Client: The target is Atl1, an alkylated DNA nucleotide flippase from Actinomycetes, and the binder is a nanobody. Both chains are numbered straight through from their first residue.
Target sequence: MPPHDSHPGEYAERVLDVVERIPAGRVMAYGDIAEYLGEGGPRQVGAVMSAWGGGTPWWRVIRADGTPPPGHETRARERWAAEATPLRPGGHRVDMRAARWDGRPPEQTARGGRGDLVN
Starting nanobody: QVQLQESGGGLVQPGGSLRLSCAASGDSIRNHAMGWYRQSPGKQRELVATIRVLGKTNHVYSVKGRFTISRENAKNAWYLQMNSLKPEDTGVYYCHAYAGIGSESWGQGTQVTVSS

Folding the sequences together gives this model.
């Protein structure tokens, strides 16, 4: 039972920290997160999201072709609509050219009237 | 999937304190994260605070320094210590627990009323 019985390690926490920083309406591919961290690869990021991603804006972490995690397509589309995430025609895939976040903080950081910590 | 029950709400004067509990059953919380949410009358449900499996916490700006989220794996529960309560903190407080994507549960809510 080791993988299912273990707490997240420091790597998993770094992945989740990046995910929580992705702005509403923006996305990262699994490989983008690995490249941003300089550690691991898309499969390792995917394993973290599968095991511990439920409390994060997981719909902002997608495959490079703009598709959401398998089995969560309807929930992802609802969240994308709520955040005005740019979509390709047909609405099944994120428009990666328009929505991809490069990991840099916005030029101007503004907090709204409510907190914006996690989604 | 865990089942969640909130408690500890009530009527309190401005400046008072309350401690909310979210008791879990049906599974251990040791591999779960959670968030406290609140809903004021006529408004949408909003996030208040989160805590990850390893105990990393985040609080929204409006409650930072006044509210403290915590977990106690041995009691299978999460808590929200609410100090320096204000009338705008009035609402129904919900716990929302997660493990992986799609593994989430909501509690029924507990009413907090801060009299003005």
């Amino acid at each position: 039972m080791p993988p299912h019985d273990s707490h997240p390690g420091e790597y998993a926490e770094r992945v989740l920290d990046v995910v929580e920083r992705i702005p509403a309406g923006r996305v990262m591919a699994y490989g983008d997160i690995a490249e941003y961290l300089g550690e691991g690869g898309p499969r390792q990021v995917g394993a973290v999201m599968s095991a511990w991603g439920g409390g994060t804006p997981w719909w902002r972490v997608i495959r490079a072709d703009g598709t959401p995690p398998p089995g969560h397509e309807t929930r992802a589309r609802e969240r994308w609509a709520a955040e005005a995430t740019p979509l390709r025609p047909g609405g099944h895939r994120v428009d990666m050219r328009a929505a991809r976040w490069d990991g840099r903080p916005p030029e101007q950081t503004a907090r709204g009237g409510r907190g914006d910590l996690v989604n | 999937q865990v089942q969640l029950q909130e408690s500890g709400g009530g009527l309190v004067q401005p400046g008072g304190s309350l401690r909310l509990s979210c008791a879990a059953s049906g599974d251990s919380i040791r591999n779960h994260a959670m968030g406290w949410y609140r809903q004021s009358p006529g408004k949408q449900r909003e996030l208040v605070a989160t805590i990850r499996v390893l105990g990393k916490t985040n609080h929204v700006y409006s409650v930072k320094g006044r509210f403290t989220i915590s977990r106690e794996n041995a009691k299978n529960a999460w808590y929200l210590q609410m100090n320096s309560l204000k009338p705008e903190d009035t609402g129904v407080y919900y716990c929302h627990a997660y493990a992986g994507i799609g593994s989430e549960s909501w509690g029924q809510g507990t009413q907090v009323t801060v009299s003005s």
How does this starting design sit on the target?

Consultant: Its second and third binding loops do most of the work. In the second, Arg52 forms salt bridges with the target's Glu13, Asp17 and Glu20 and rests on Leu16, Lys56 pairs with Asp17, and Asn58 lies against Leu117. In the third, Tyr98 covers target Gly54 and Gly55, Ala99 bonds backbone to backbone with Gly54, Ile101 packs against Trp58, Pro69 and His72, and Glu104 forms a salt bridge with Arg75. Nothing here is measured in a lab: the structures are computed, and each effect is called from how a structure prediction model scores the interface.

Client: Trial 1 makes two replacements, Asn58 to Lys and Tyr98 to Phe. What do the old residues do, and what follows?

Consultant: Asn58 only packs on the target's Leu117, while Tyr98 lies over Gly54 and Gly55. The pair is predicted to stabilize the complex, so both replacements are carried forward. Lys58 now forms salt bridges with Asp17 and Glu20 and touches Leu117 and Val118. Phe98 keeps its predecessor's glycine contacts, and the binder's unchanged Lys64 gains a hydrogen bond to the backbone of Asn119. The new positive charge beside two acids is a likely contributor, though the trial doesn't separate the two replacements.

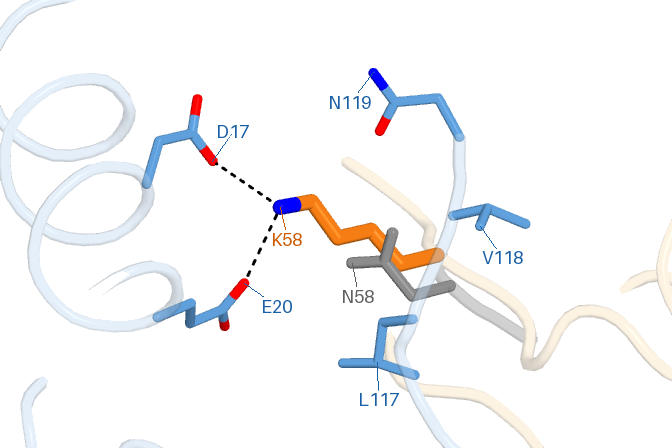
Asn58 to Lys, with the old side chain in gray, the new one in orange and target residues Asp17, Glu20, Leu117, Val118 and Asn119 in blue. Here and below, any dashes link polar atoms that lie close in one sampled model; a bond that most other predictions lack is treated as absent in the text.

Client: Trial 2 takes the new Phe98 to Lys. Does a positive charge suit that spot too?

Consultant: Phe98 packs its ring on target Gly54 and Gly55. Lys is predicted to be very harmful here, and the best design so far keeps Phe98. The model no longer settles on a trustworthy placement, so there are no new contacts to read. Probably a flexible, charged chain is a poor substitute for a flat, nonpolar ring over two glycines.

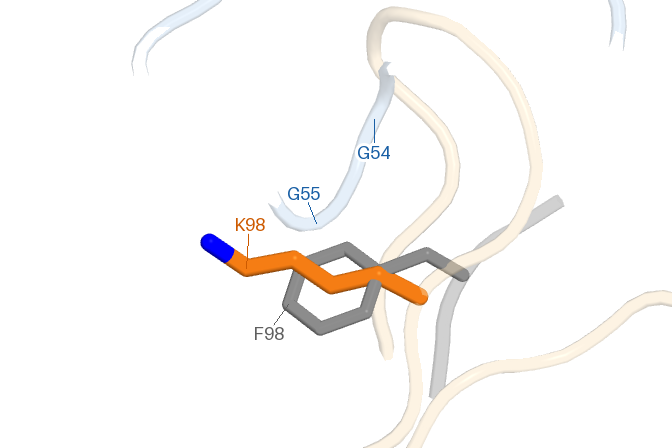
Phe98 to Lys, shown with target residues Gly54 and Gly55.

Client: Trial 3 combines Leu54 to Ser with Phe98 to Trp. What is at stake?

Consultant: Leu54 packs on the target's Gly9, and Phe98 on Gly54 and Gly55. Together the replacements are predicted to be helpful, and both stay in. Ser54 forms a hydrogen bond to Glu13, and Trp98 holds the same two glycines. Arg52 gives up a hydrogen bond to the backbone of Leu16, evidently an affordable loss. A small polar residue beside an acid and a broader aromatic surface may both contribute, but their shares can't be told apart.

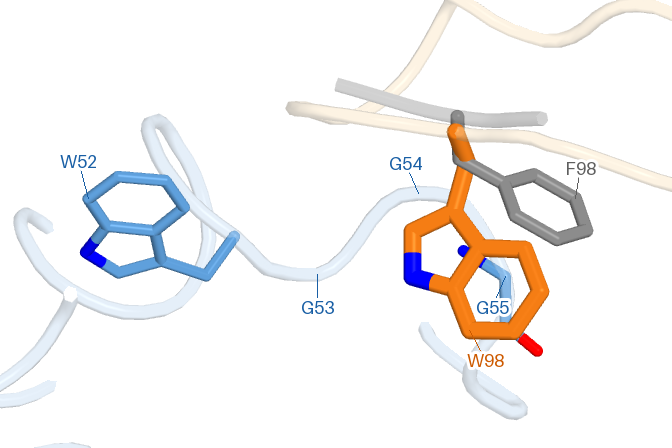
Phe98 to Trp, shown with target residues Trp52, Gly53, Gly54 and Gly55.

Client: Trial 4 changes the same two positions again: Ser54 to His and Trp98 to Tyr.

Consultant: Ser54 is hydrogen-bonded to Glu13, and Trp98 covers Gly54 and Gly55. This pair is predicted to destabilize the complex severely, so Ser54 and Trp98 remain. His54 packs on Gly9 and Trp52 but no longer bonds to Glu13, while Tyr98 still reaches both glycines. The lost hydrogen bond may matter, yet it hardly seems enough to explain so large a drop, and neither replacement can be singled out.

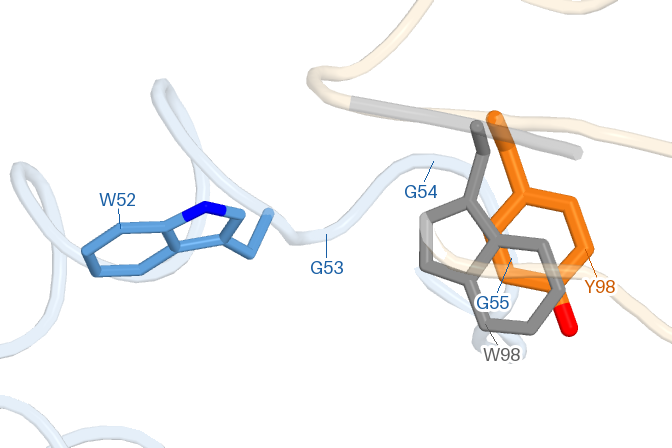
Trp98 to Tyr, shown with target residues Trp52, Gly53, Gly54 and Gly55.

Client: Trial 5 replaces Arg52 with Phe and Gly102 with Pro. What do those two contribute beforehand?

Consultant: Arg52 has its salt bridges to Glu13, Asp17 and Glu20 and its packing on Leu16; Gly102 merely grazes His72 and Arg75. The double replacement is predicted to be very harmful and is dropped. No dependable arrangement of the interface emerges. Phe has no charge to offer three acids, which is a plausible cause, though Pro102 may share the blame.

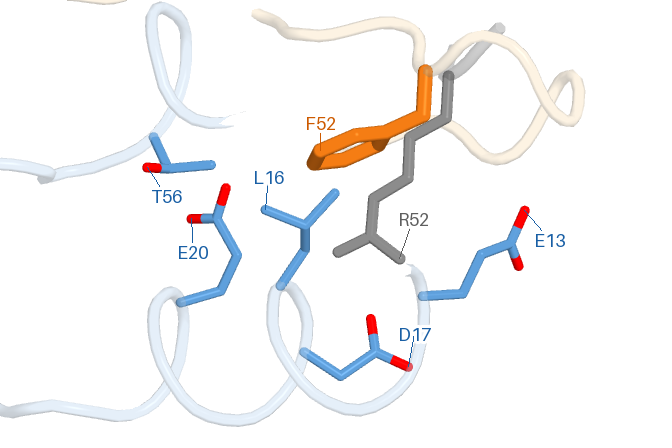
Arg52 to Phe, shown with target residues Glu13, Leu16, Asp17, Glu20 and Thr56.

Client: Trial 6 stays in the third loop, with Ile101 to Leu and Gly102 to Phe.

Consultant: Ile101 packs on the target's Trp58, Pro69 and His72, with Gly102 close to His72 and Arg75. The combination is predicted to be harmful, and the best design so far stands. Leu101 keeps the old packing, adds Ser50 and gains a backbone-to-backbone hydrogen bond with it; Phe102 packs on His72. Meanwhile, Ala99 loses its backbone hydrogen bonds with Gly53 and Gly54. That loss may outweigh the added contact, whichever replacement causes it.

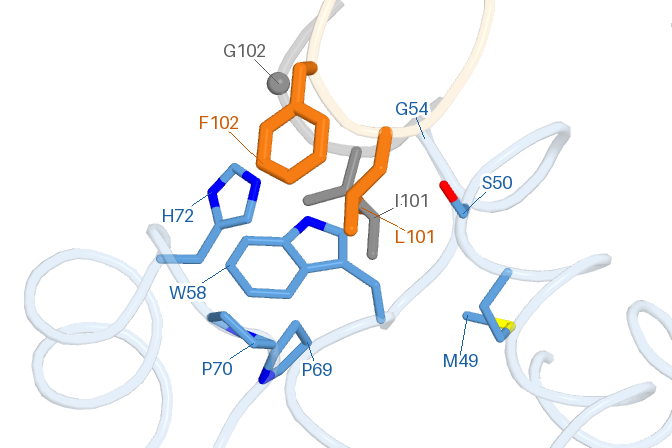
Ile101 to Leu and Gly102 to Phe, shown with target residues Met49, Ser50, Gly54, Trp58, Pro69, Pro70 and His72.

Client: Trial 7 pairs Gly100 to Gln with Glu104 to Tyr. What are they touching?

Consultant: Gly100 forms a backbone-to-backbone hydrogen bond with target Ala51, and Glu104 now packs on Gly54. Replacing both is predicted to destabilize the complex strongly, and neither is kept. The predicted interface is too uncertain to interpret. A bulkier residue in place of Gly100 could disturb the close backbone contact, but the Tyr104 replacement is not tested separately.

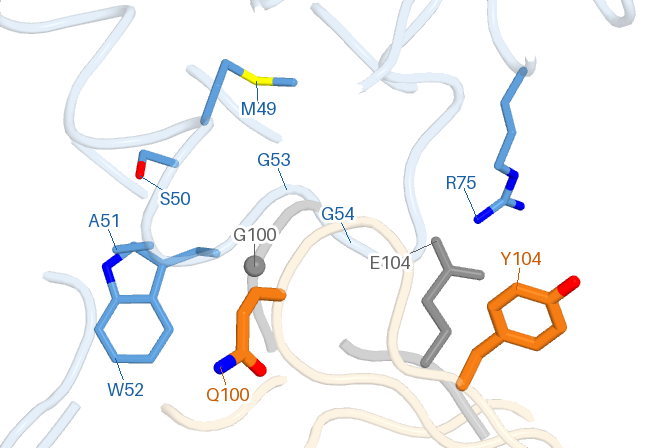
Gly100 to Gln and Glu104 to Tyr, shown with target residues Met49, Ser50, Ala51, Trp52, Gly53, Gly54 and Arg75.

Client: Trial 8 is a single replacement, Ser54 to Asp. It is still small and polar, so what changes?

Consultant: Ser54 makes a hydrogen bond to the target's Glu13. Asp is predicted to be harmful, and Ser54 stays. The new side chain still packs on Glu13, but now sets one negative charge near another. Repulsion is the likely reason, and with no second replacement the effect belongs to this position.

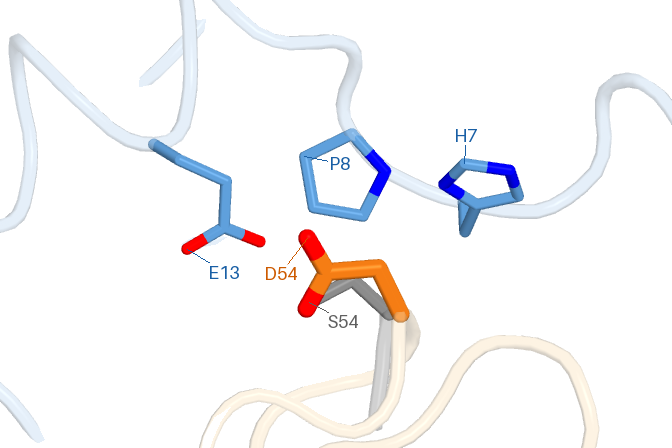
Ser54 to Asp, shown with target residues His7, Pro8 and Glu13.

Client: Trial 9 turns Thr50 into Gln. Is there much there to lose?

Consultant: Little directly, as Thr50 just grazes the target's Leu117. The replacement is predicted to be harmless, with no real gain either, so Thr50 is retained. Gln50 packs on Leu117 and forms a hydrogen bond to Glu20, but Arg52 and Lys58 both lose their salt bridges with that acid. The new bond and the lost ones perhaps roughly cancel.

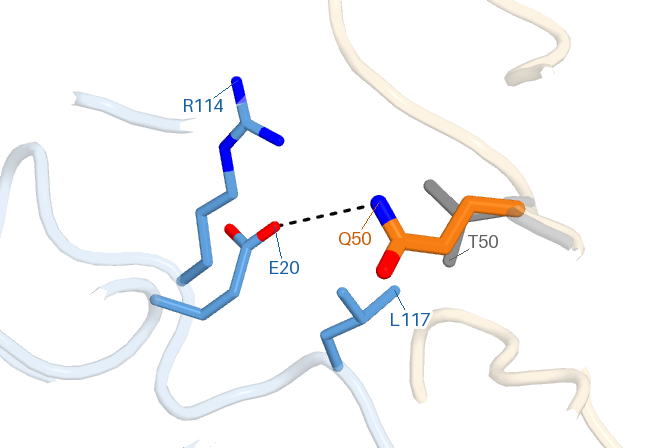
Thr50 to Gln, shown with target residues Glu20, Arg114 and Leu117.

Client: Trial 10 returns to Arg52, this time alone, and makes it Glu.

Consultant: Arg52 is the residue paired with Glu13, Asp17 and Glu20 and resting on Leu16. Its reversal to Glu is predicted to be very harmful, and Arg52 stays. The model finds no reliable pose. A negative charge facing three acids should repel where Arg attracts, and here nothing else is changed.

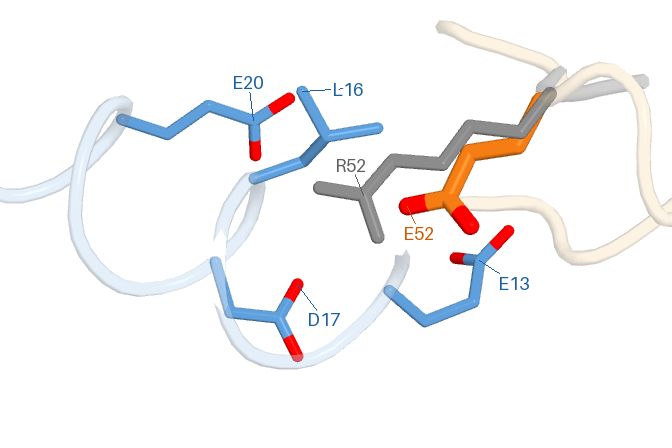
Arg52 to Glu, with the variant laid onto the earlier design's pose and target residues Glu13, Leu16, Asp17 and Glu20.

Client: Trial 11 tries Arg52 to Val together with Ile101 to Asn.

Consultant: That touches both the salt bridges of Arg52 and the packing of Ile101 on Trp58, Pro69 and His72. The pair is predicted to destabilize the complex by a wide margin and is set aside. Again, the interface isn't placed with confidence. Val removes the charge and Asn puts a polar group where a nonpolar one packs; either could hurt, and the trial can't say which does.

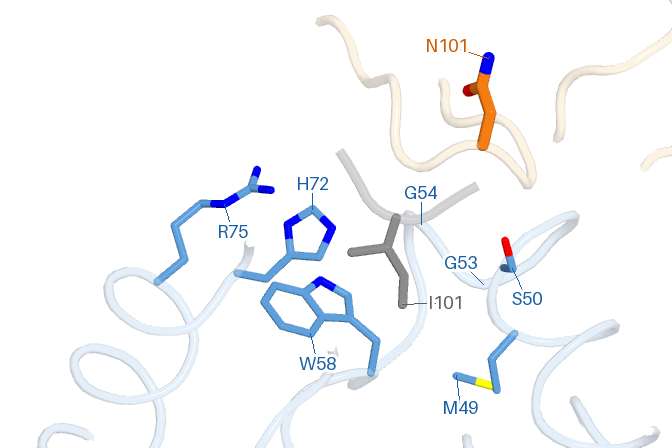
Ile101 to Asn, with the variant laid onto the earlier design's pose and target residues Met49, Ser50, Gly53, Gly54, Trp58, His72 and Arg75.

Client: Trial 12 joins Arg52 to His with Ser54 to Phe.

Consultant: Before the change, Arg52 bridges the three acids and Ser54 bonds to Glu13. Together these replacements are predicted to be harmful, though less drastically than the Arg52 to Glu reversal. Neither is kept. His52 still packs on Glu13 and Leu16 but has no salt bridge; Phe54 packs on Gly9 and Trp52, and the backbone of Lys56 gains a hydrogen bond to Glu13. The added packing seemingly doesn't repay the lost charge pairing and polar contact.

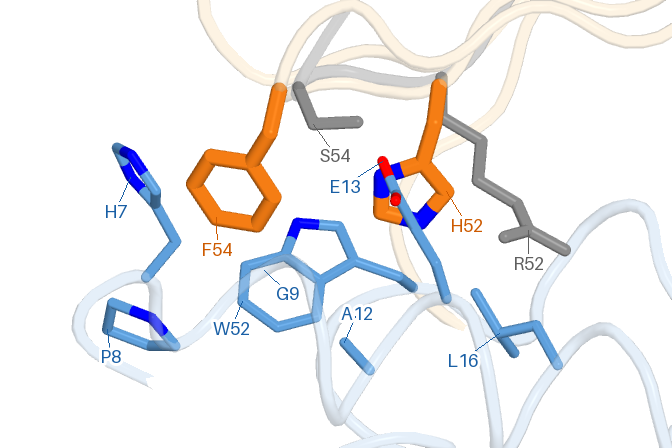
Arg52 to His and Ser54 to Phe, shown with target residues His7, Pro8, Gly9, Ala12, Glu13, Leu16 and Trp52.

Client: Trial 13 asks for the smallest possible step at Gly100, to Ala.

Consultant: Gly100 holds its backbone hydrogen bond with target Ala51. Even this modest replacement is predicted to destabilize the complex, so Gly100 remains. Ala100 sits only loosely near Ser50, Ala51 and Gly54, the bond to Ala51 is gone, and Ala99 loses its own with Gly53. The extra methyl group probably crowds a tight fit.

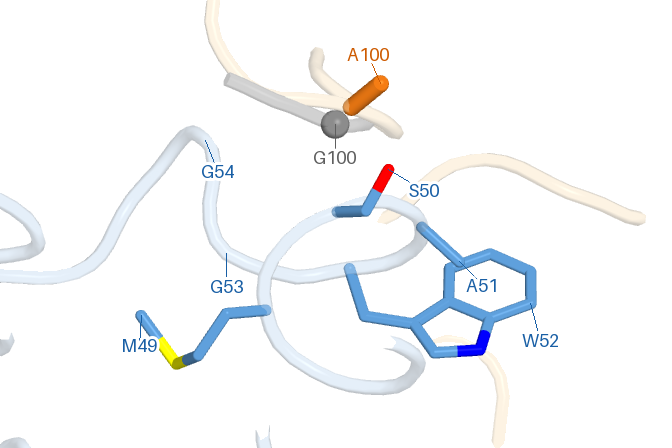
Gly100 to Ala, shown with target residues Met49, Ser50, Ala51, Trp52, Gly53 and Gly54.

Client: Trial 14 puts Pro at the same position.

Consultant: The starting point is again Gly100, bonded to Ala51. Pro is predicted to be very harmful and goes no further. It has only slight contact with Ala51, and Ala99 loses its backbone hydrogen bonds with both Gly53 and Gly54. Pro is rigid and lacks a backbone N–H, which plausibly makes it a poor fit in a loop held by backbone bonding.

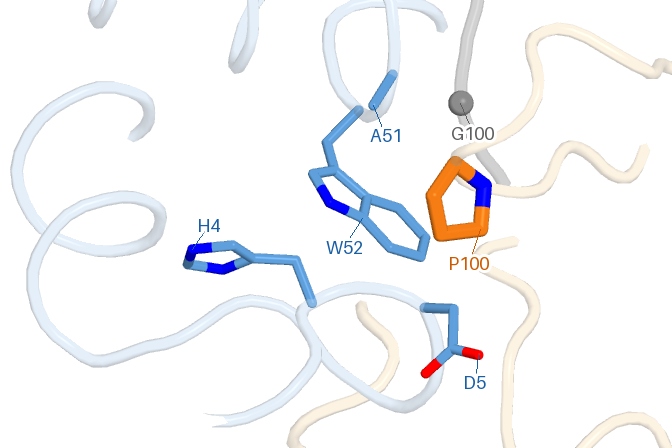
Gly100 to Pro, with the old binder laid onto the new pose and target residues His4, Asp5, Ala51 and Trp52.

Client: Trial 15 changes both loops: Lys56 to Ser and Gly100 to Ser.

Consultant: Lys56 forms a salt bridge with Asp17, and Gly100 bonds to Ala51. The two replacements are predicted to be strongly destabilizing and are not adopted. Ser56 barely reaches Glu13, Ser100 makes only faint contact with Ser50, Ala51 and Gly54, and Ala99 again drops its bonds with Gly53 and Gly54. A lost charge pair and lost backbone bonds both fit the result, without a way to divide it.

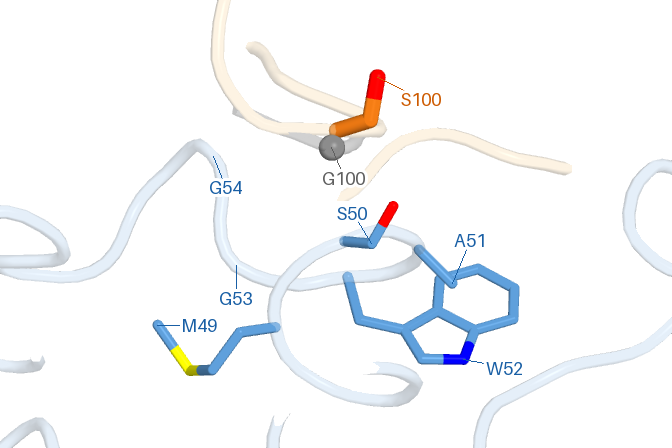
Gly100 to Ser, shown with target residues Met49, Ser50, Ala51, Trp52, Gly53 and Gly54.

Client: Trial 16 takes Arg52 to His and Gly100 to Lys.

Consultant: So the salt bridges to Glu13, Asp17 and Glu20 and the backbone bond to Ala51 are both in play. The outcome is predicted to be very harmful, and the best design so far is unchanged. No pose can be trusted. A long side chain at 100 probably fits badly, given what Ala alone does there, but His52 may add to the damage.

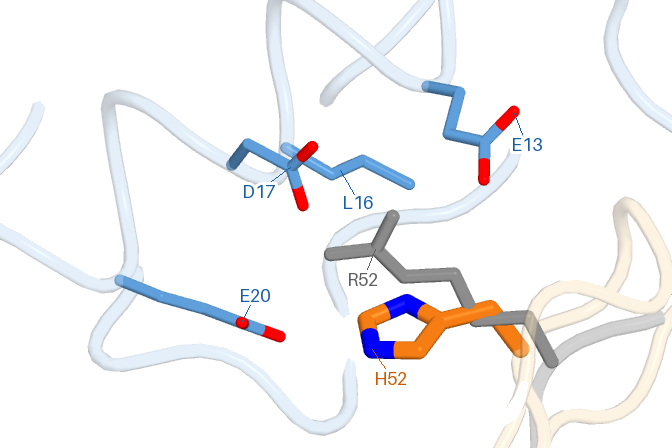
Arg52 to His, shown with target residues Glu13, Leu16, Asp17 and Glu20.

Client: Trial 17 replaces Ala99 with Arg, a far larger residue. What does Ala99 do?

Consultant: It bonds backbone to backbone with target Gly53 and Gly54. Arg is predicted to be helpful, and it is carried forward. Arg99 keeps exactly those backbone bonds, and no new side-chain contact stands out. The contacts therefore don't explain the gain; they show only that the larger residue is tolerated without losing the bonds.

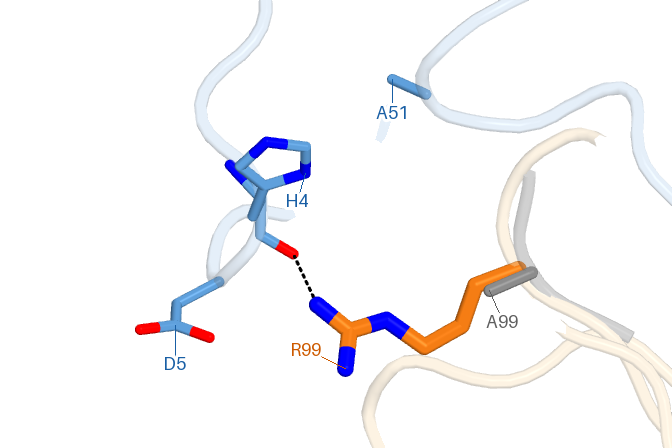
Ala99 to Arg, shown with target residues His4, Asp5 and Ala51.

Client: Trial 18 works from that design, with Arg52 to Glu and Gly102 to Phe.

Consultant: Arg52 still pairs with the three acids, and Gly102 lightly touches His72. The double replacement is predicted to be very harmful and is rejected. The interface again has no reliable placement. Charge reversal at 52 is a sufficient explanation, given its effect alone, while the part played by Phe102 stays unknown.

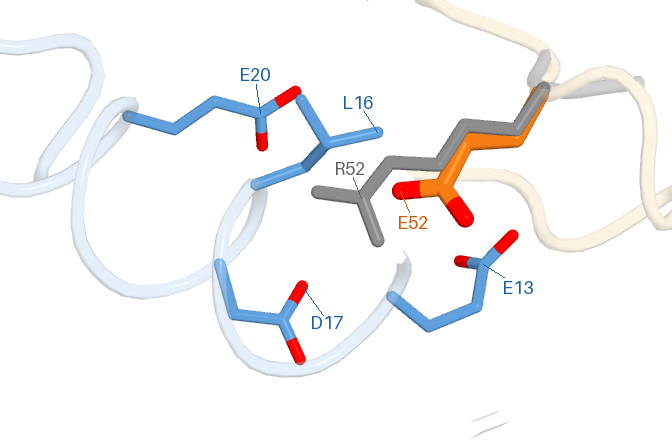
Arg52 to Glu, with the variant laid onto the earlier design's pose and target residues Glu13, Leu16, Asp17 and Glu20.

Client: Which design stands at the end?

Consultant: The one from trial 17, which differs from the start by Ser54, Lys58, Trp98 and Arg99. It is predicted to be far more stable in complex than the starting design, with moderate confidence in its interface.
Final nanobody: QVQLQESGGGLVQPGGSLRLSCAASGDSIRNHAMGWYRQSPGKQRELVATIRVSGKTKHVYSVKGRFTISRENAKNAWYLQMNSLKPEDTGVYYCHAWRGIGSESWGQGTQVTVSS

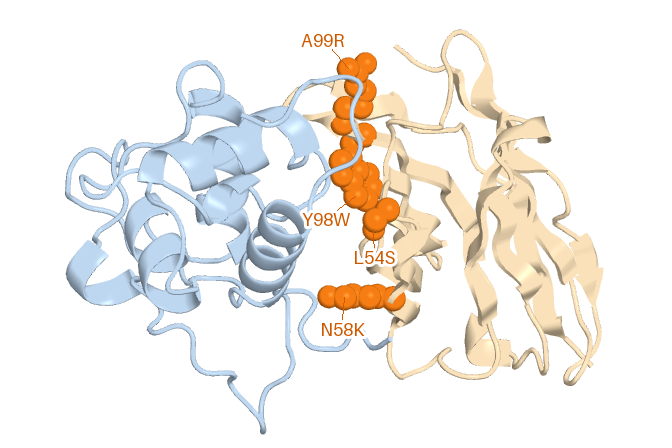
The whole final complex, with the target in pale blue, the binder in pale orange and the side chains that differ from the start as orange spheres.

Client: What, then, does this target want from a binder?

Consultant: The predictions favor positive charge facing the acidic patch of Glu13, Asp17 and Glu20. Arg52 is the clearest case: Glu alone is very harmful, and Phe, Val and His appear only in losing pairs. Lys58 and Lys56 seem to support it, though neither is tested alone. Position 54 favors a small, uncharged polar residue; Asp is harmful by itself, and His and Phe fall in losing pairs.

In the third loop, position 98 wants an aromatic ring over Gly54 and Gly55. Lys fails there alone, while the preference for Trp over Phe or Tyr rests on paired replacements. Gly100 is best left as it is, since Ala and Pro are each harmful alone and Ser, Gln and Lys do no better in pairs. Ile101 supplies nonpolar packing on Trp58 and His72, but its alternatives, like those at Gly102 and Glu104, are tried only in combination. Arg99 is favored for reasons the contacts don't reveal, and Gln at 50 makes little difference.

The things to avoid are negative charge near the acidic patch, a charged chain in place of the ring at 98, and anything that disturbs the backbone bonds to Ala51, Gly53 and Gly54. Whether any of these designs really binds remains unknown.